Single replacements in a nanobody modelled against a tyrosine recombinase domain

A histidine, set in a loop just past a helix, is the most distinctive residue of this site on a Tyr recombinase domain-containing protein from Alphaproteobacteria. The binder is a nanobody (VHH) of 117 residues, numbered sequentially along the chain. All structures and binding effects described here are computed predictions, not measurements, and may be mistaken.

Target sequence: MREGKAKVLSEQEFTRLLRVISVEQHAERNTAIIMMSFGLGLRVGEISTLIVGDVLNQNNAIRDHFQIRRANSKTNQNREVFLSNPKIQRALRTYLDWRRDHDPVAITQTSPLFRSQKGGAFTPNSLQQMMKRIFRRAGLPESVSSHSGRRSFATKLITGGIDIKSVSVLMGHRNISQTSEYCQSNPDVLRSAVVRAI

Starting nanobody: QVQLAESGGGLVQPGGSLRLSCSASGGIDFFDIVGWYRQAPGKQRELVASITTDEGSDTNYADSVKGRFTISRDNVEKRVYLEMNNLKPEDTAVYYCNALDDEHLYWGQGTQVTVSS

Structure prediction before any mutation:
Amino acid sequence: MREGKAKVLSEQEFTRLLRVISVEQHAERNTAIIMMSFGLGLRVGEISTLIVGDVLNQNNAIRDHFQIRRANSKTNQNREVFLSNPKIQRALRTYLDWRRDHDPVAITQTSPLFRSQKGGAFTPNSLQQMMKRIFRRAGLPESVSSHSGRRSFATKLITGGIDIKSVSVLMGHRNISQTSEYCQSNPDVLRSAVVRAI
Amino acid sequence: QVQLAESGGGLVQPGGSLRLSCSASGGIDFFDIVGWYRQAPGKQRELVASITTDEGSDTNYADSVKGRFTISRDNVEKRVYLEMNNLKPEDTAVYYCNALDDEHLYWGQGTQVTVSS
Repeated sequence: MREGKAKVLSEQEFTRLLRVISVEQHAERNTAIIMMSFGLGLRVGEISTLIVGDVLNQNNAIRDHFQIRRANSKTNQNREVFLSNPKIQRALRTYLDWRRDHDPVAITQTSPLFRSQKGGAFTPNSLQQMMKRIFRRAGLPESVSSHSGRRSFATKLITGGIDIKSVSVLMGHRNISQTSEYCQSNPDVLRSAVVRAI
Repeated sequence: QVQLAESGGGLVQPGGSLRLSCSASGGIDFFDIVGWYRQAPGKQRELVASITTDEGSDTNYADSVKGRFTISRDNVEKRVYLEMNNLKPEDTAVYYCNALDDEHLYWGQGTQVTVSS
């Protein structure tokens, strides 16, 4: 019956995490990864498979939103992600500007969004291990894992009064609503809600 | 697979009290967030109270129930409770437990609370 629940971070712990990241190698990349996890509630597998074109349009501007394709789904429903939080936009811009200045080859729309130090995309496992390492360096307990971002995202939104159906949609839950009308009829609610996560 | 079960609803006079209980197969403490919602006829389902299941046990309440309702959890009995005091006719509704984890949001079947003379 032991399930091993990931710890939800306090605001003080999250601030300390970002400060520790800021003084390490790959600060821009790791900050953006943490923002995607805690500020958007993305799964580690989703973060590891993002490409630049998911977040940048062809005019080099951060998109308002994008969709993550669900593998092996028989439906056309994709998970919708909103990039409306200014903190996330700044983190993505900072990281992508760093890559433009430092990558050996120009990035394209199909380039992996997050490169490991070996040059290719993270695997989900390698991203999970990298996140675990930075949590430990920030003095966070063993119970903080790559799942802590999703749990912190959901907890912050719920305790802030955001409707549970909206939170479930933003977390990419498949079975809470079998109709896309909720997403379509409440896009402004979703865009505004996600800003409250961090 | 996961089943949420509510109990404790019923008919009560204004000013009375009820305690609702929610349990889950596999344990209610497994979930990140457990809440109570209610739906009166012809109205949308609305939050009543929620509690996180981490060490902090953060709670949240709708303004209409603050000071009268208390959400709590019992890690030994593996239940989440809603204590409802000073009940008013406007509290009449079907009350639903829900629970949210990393992958799913689950709802119970609901329990009727009726506040009437």

In the starting model, the binder's CDR3 lies against target His173 and a helix bearing Ile164, Ser168 and Met171. CDR1 and CDR2 meet a second target helix, which carries Arg151, Ala154, Thr155 and Ile158, and they also reach Lys5 near the target's N-terminus. Each variant makes one replacement in the running best, initially the starting nanobody, and is compared with it.

1. F31E replaces a CDR1 phenylalanine whose backbone hydrogen-bonds to target Lys5. The variant is a poorer predicted binder and is set aside. It cannot be placed reliably on the target, so its contacts are unknown. Because the original bond uses the main chain, the ring may matter indirectly, by shaping the loop in a way glutamate does not.

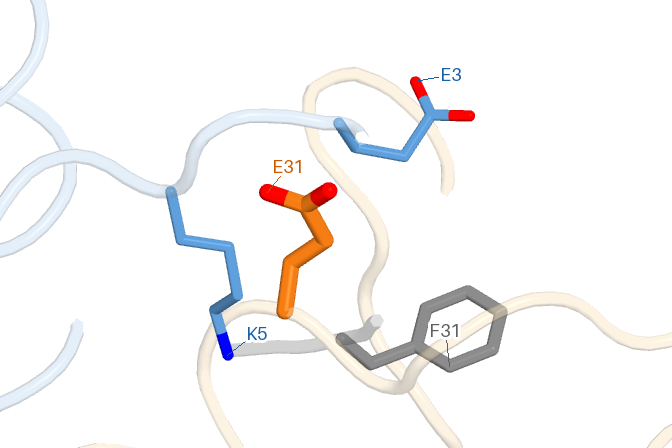
F31E is overlaid on the earlier pose near target Glu3 and Lys5, with the old side chain gray, the new one orange and target residues blue. These views use one predicted model apiece and draw its polar contacts as dashes; the description keeps to bonds found in a majority of the models.

2. D101W changes a CDR3 aspartate that makes a backbone hydrogen bond to target His173. The calculation disfavors it, and the binding geometry becomes uncertain. Tryptophan could in principle make the same bond, so the contacts do not explain the result, although a bulky ring might distort the loop.

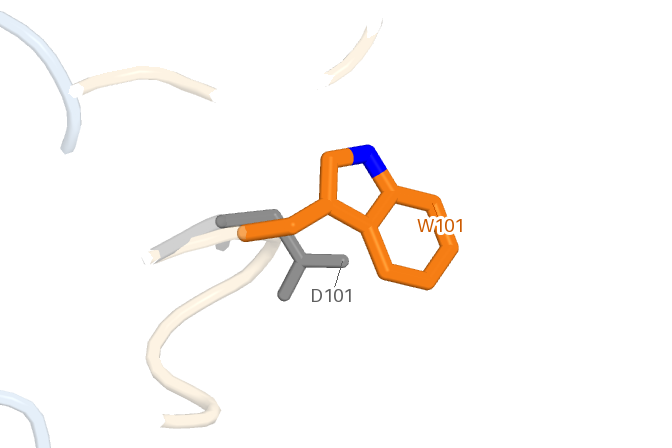
D101W is overlaid on the earlier pose, with no target residue near enough to be drawn.

3. E103P acts on a CDR3 glutamate that forms a salt bridge with target Arg43. This variant comes out behind in the prediction, with no dependable placement. Proline removes the charge, but it also restricts the backbone and lacks an amide hydrogen, and either effect could unsettle the loop.

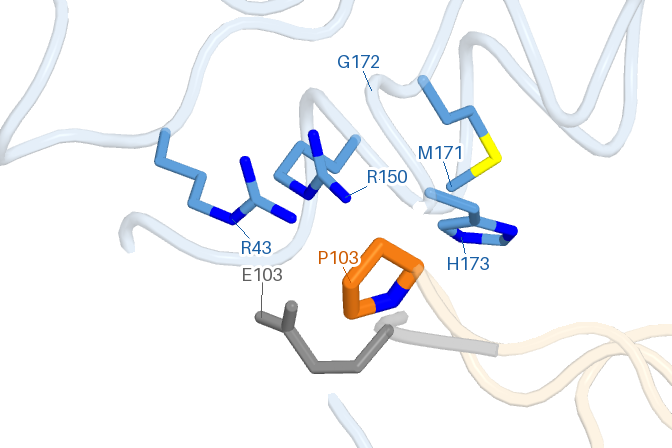
E103P is overlaid on the earlier pose among target Arg43, Arg150, Met171, Gly172 and His173.

4. I33T alters the CDR1 isoleucine that rests against target Ala154 and Ile158. It is predicted to destabilize the complex, and the model settles on no clear arrangement. Threonine keeps the branched shape but is smaller and carries a hydroxyl, which probably fits this nonpolar patch less well.

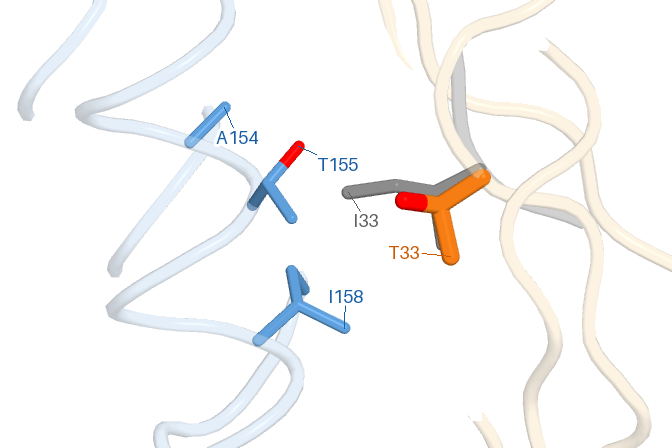
I33T is overlaid on the earlier pose beside target Ala154, Thr155 and Ile158.

5. S50E lengthens a CDR2 serine that only grazes target Ile158. The result is a poorer predicted binder whose position on the target is unresolved. A plausible reason is that a large, charged side chain is hard to accommodate next to a hydrophobic one.

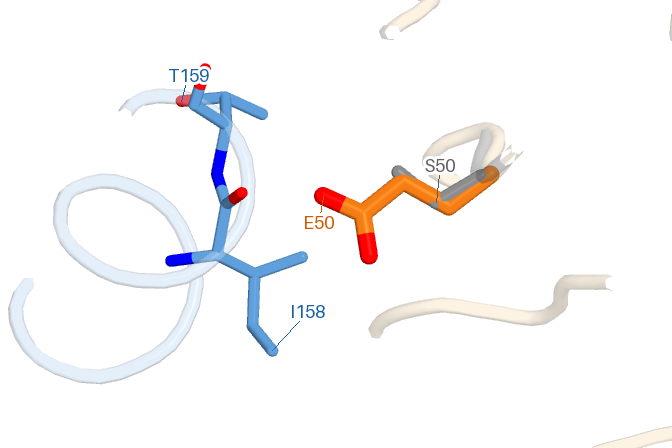
S50E is overlaid on the earlier pose near target Ile158 and Thr159.

6. I33S returns to the binder isoleucine that contacts target Ala154 and Ile158. The prediction puts it behind the starting nanobody, which remains the running best. No trustworthy pose emerges. Serine offers even less nonpolar surface than threonine, so it presumably also leaves the patch poorly covered.

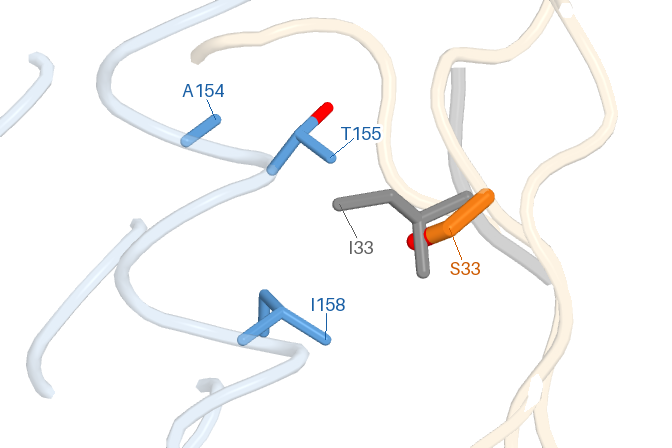
I33S is overlaid on the earlier pose beside target Ala154, Thr155 and Ile158.

7. T53M replaces a CDR2 threonine that hydrogen-bonds to target Lys5. It is predicted to stabilize the complex and becomes the running best. Met53 itself makes no persistent contact with the target. Elsewhere, binder Ile33 gains contact with target Ile164, binder Asp58 takes over from Asn60 against target Thr159, and binder Trp107 moves from target Ile164 to Lys165. The benefit may come from this resettling, and the threonine's hydrogen bond appears dispensable.

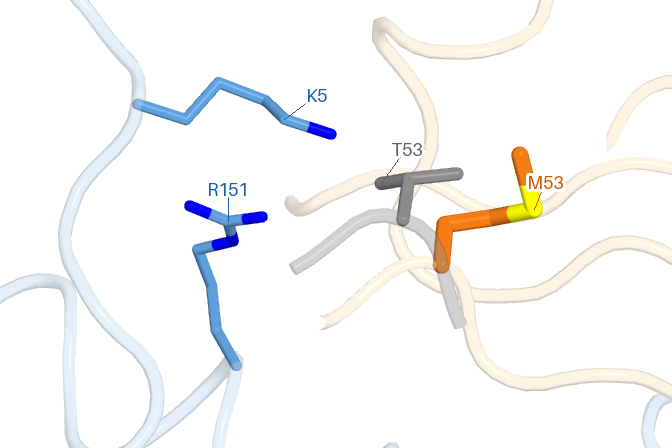
T53M is shown with target Lys5 and Arg151.

8. L105D changes a CDR3 leucine that lies against target Ile164, Lys165 and Ser168. The calculation strongly disfavors it and gives no reliable binding arrangement. Leucine covers a largely nonpolar stretch of helix, where a short carboxylate would probably lose both that packing and part of its hydration, even with a lysine nearby.

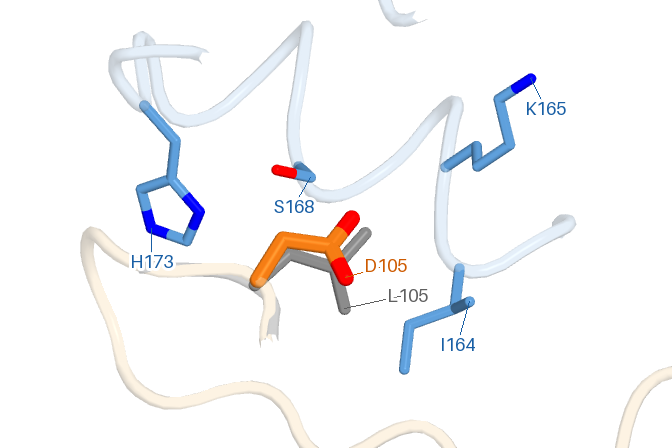
L105D is overlaid on the earlier pose with target Ile164, Lys165, Ser168 and His173.

9. L100K replaces the CDR3 leucine nestled among target Ile164, Ser168, Met171 and His173. This variant is a much poorer predicted binder, and its pose is undetermined. Lysine has a long aliphatic stem, but its charged tip is likely costly to bury in these mostly hydrophobic surroundings.

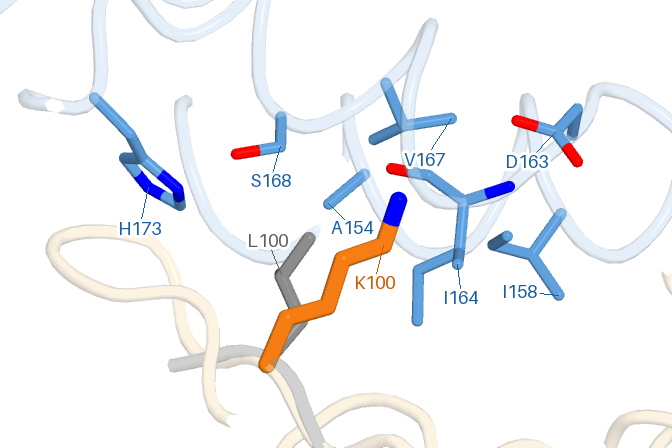
L100K is overlaid on the earlier pose with target Ala154, Ile158, Asp163, Ile164, Val167, Ser168 and His173.

10. F30Q alters a CDR1 phenylalanine that, in the running best, hydrogen-bonds to target Lys5 through its backbone. The variant comes out ahead in the prediction, so the running best now carries T53M + F30Q. Gln30 merely brushes Lys5, and the contacts offer no clear explanation for the gain. A polar side chain may simply suit a position where the ring had no target surface to cover.

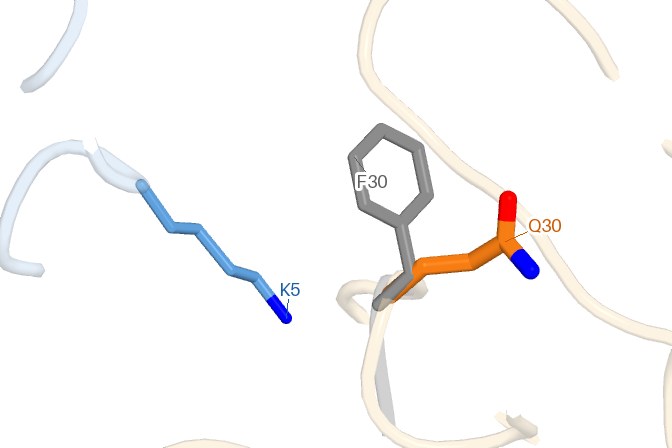
F30Q is shown with target Lys5.

11. L105T shortens the binder leucine, which now contacts target Ile164 and Ser168. It is predicted to destabilize the complex greatly. Thr105 hydrogen-bonds to target Ser168 and His173, but the nanobody shifts. Binder Ile33 trades target Ile164 for Thr155, and binder Leu100 leaves target Ser168. Binder Asn60 displaces Asp58 at target Thr159, while binder Asp54 bonds to the backbone of target Val8. Taken with L105D, this suggests that polar groups cannot make up for the leucine's hydrophobic cover.

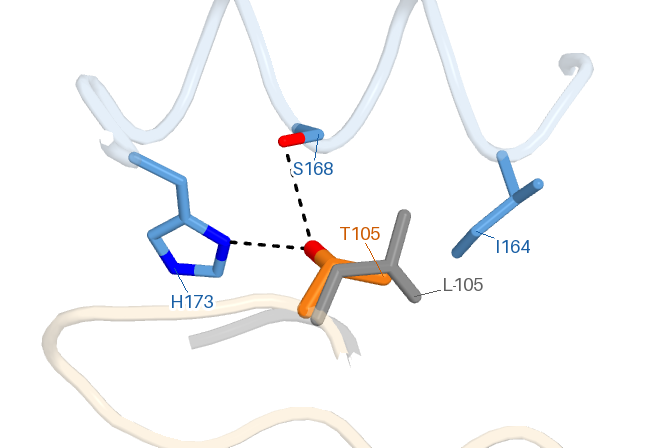
L105T is shown with target Ile164, Ser168 and His173.

12. F31D revisits the CDR1 phenylalanine whose backbone bonds to target Lys5. The variant falls far behind in the prediction. Asp31 makes only glancing contact with target Lys5 and Arg151, and the pose moves. Binder Asp29 loses its backbone bond to Lys5, and binder Ile33 and Asp58 part from target Ile164 and Thr159, respectively, although binder Trp107 regains Ile164. Both acidic replacements are consistent with Phe31 supporting the shape of CDR1.

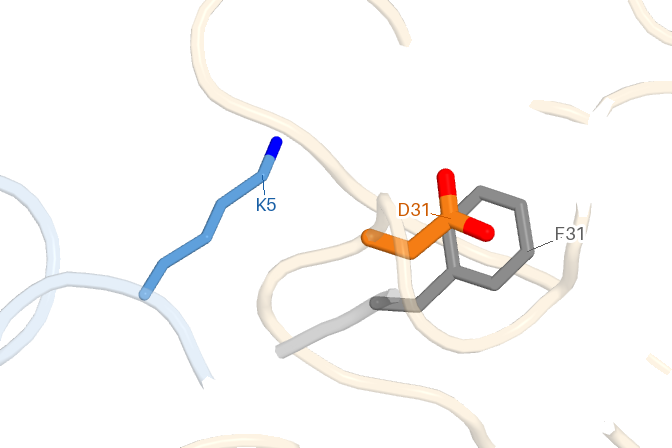
F31D is shown with target Lys5.

13. H104A trims a CDR3 histidine that lightly touches target His173. The calculation disfavors it, leaving the running best unchanged. Ala104 stays in similarly faint contact with His173, while neighboring binder Glu103 loses its salt bridge to target Arg43. The variant thus seems to give up an interaction without gaining one.

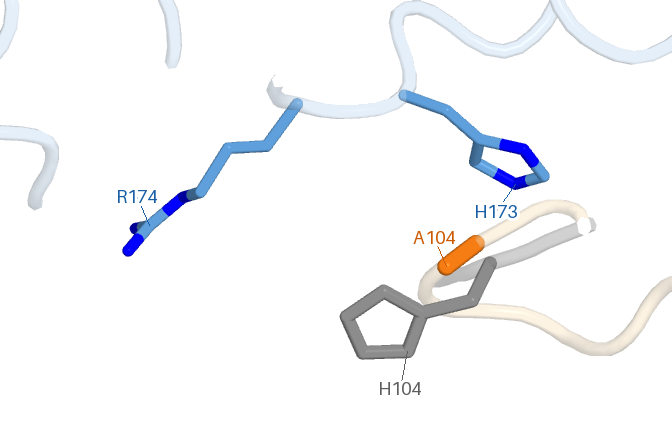
H104A is shown with target His173 and Arg174.

14. I33L substitutes an isomer for the binder isoleucine, which now spans target Ala154, Ile158 and Ile164. It is a poorer predicted binder. Leu33 retains only Ile158, and the nanobody repositions, with binder Leu100 leaving target Ile164 and Ser168. Binder Asn60 again displaces Asp58 at target Thr159, and binder Asp54 and Asp102 pick up target Lys7 and Arg43, respectively. Alongside the threonine and serine variants, this implies that the patch needs isoleucine's shape as well as its hydrophobicity.

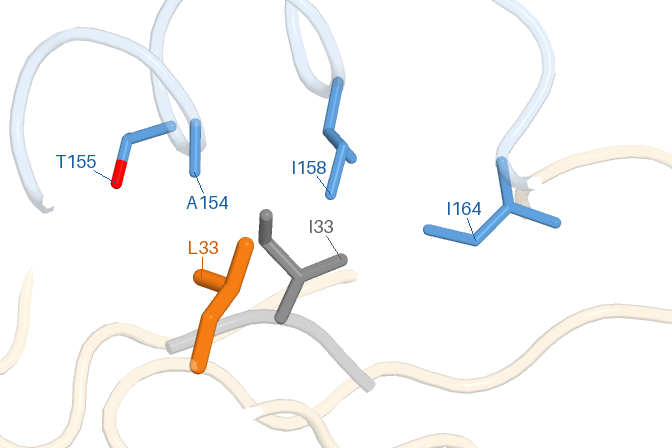
I33L is shown with target Ala154, Thr155, Ile158 and Ile164.

15. H104G removes the side chain of the binder histidine that skims target His173. The variant is favored by the calculation and becomes the running best. Gly104 forms a backbone hydrogen bond to His173, although the salt bridges from binder Glu103 to target Arg43 and from binder Asp32 to target Lys5 are lost. Alanine also loses the Arg43 bridge but makes no such bond, so glycine's backbone freedom, beyond its small size, is the likely advantage.

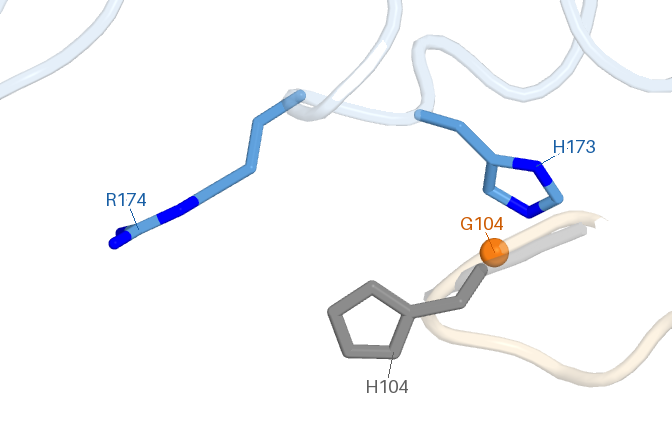
H104G is shown with target His173 and Arg174.

The best design overall carries F30Q + T53M + H104G. It is a far better predicted binder than the starting nanobody, and its interface is modelled with confidence.

Final nanobody: QVQLAESGGGLVQPGGSLRLSCSASGGIDQFDIVGWYRQAPGKQRELVASITMDEGSDTNYADSVKGRFTISRDNVEKRVYLEMNNLKPEDTAVYYCNALDDEGLYWGQGTQVTVSS

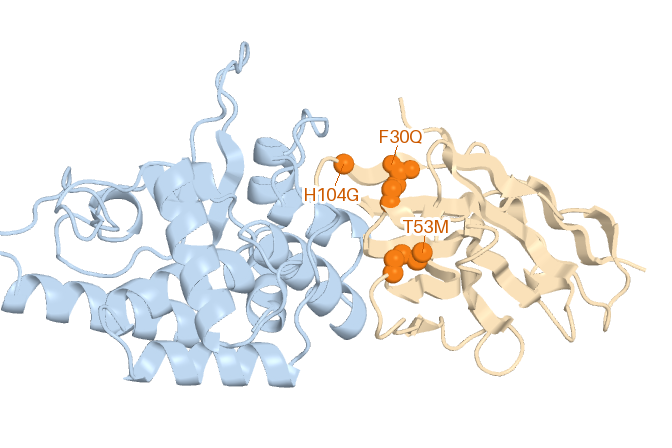
The whole final complex is shown with the target pale blue, the binder pale orange and the side chains that differ from the start as orange spheres.

For this target, the predictions favor a well-fitted hydrophobic center. Binder Leu100 and Leu105 cover the helix around target Ile164 and Ser168, while binder Ile33 bridges target Ala154, Ile158 and Ile164, aided at the last by binder Tyr37. Around this center, the CDR3 backbone at positions 101, 102 and 104 hydrogen-bonds to target His173, with glycine preferred at 104. Binder Asp32 and Asp102 pair with target Arg151 and Arg150, respectively, though neither is varied here. In CDR1 the calculation prefers to keep Phe31, whose backbone meets target Lys5, and it favors glutamine at 30 and methionine at CDR2 position 53 without a strong direct contact from either.

The predictions argue against charged or small polar side chains at the binder's hydrophobic center, and against even leucine at 33. They also disfavor acids at binder positions 31 and 50, tryptophan at 101, proline at 103 and alanine at 104. Some peripheral salt bridges appear expendable, whereas new hydrogen bonds bought at the cost of the central packing are best avoided.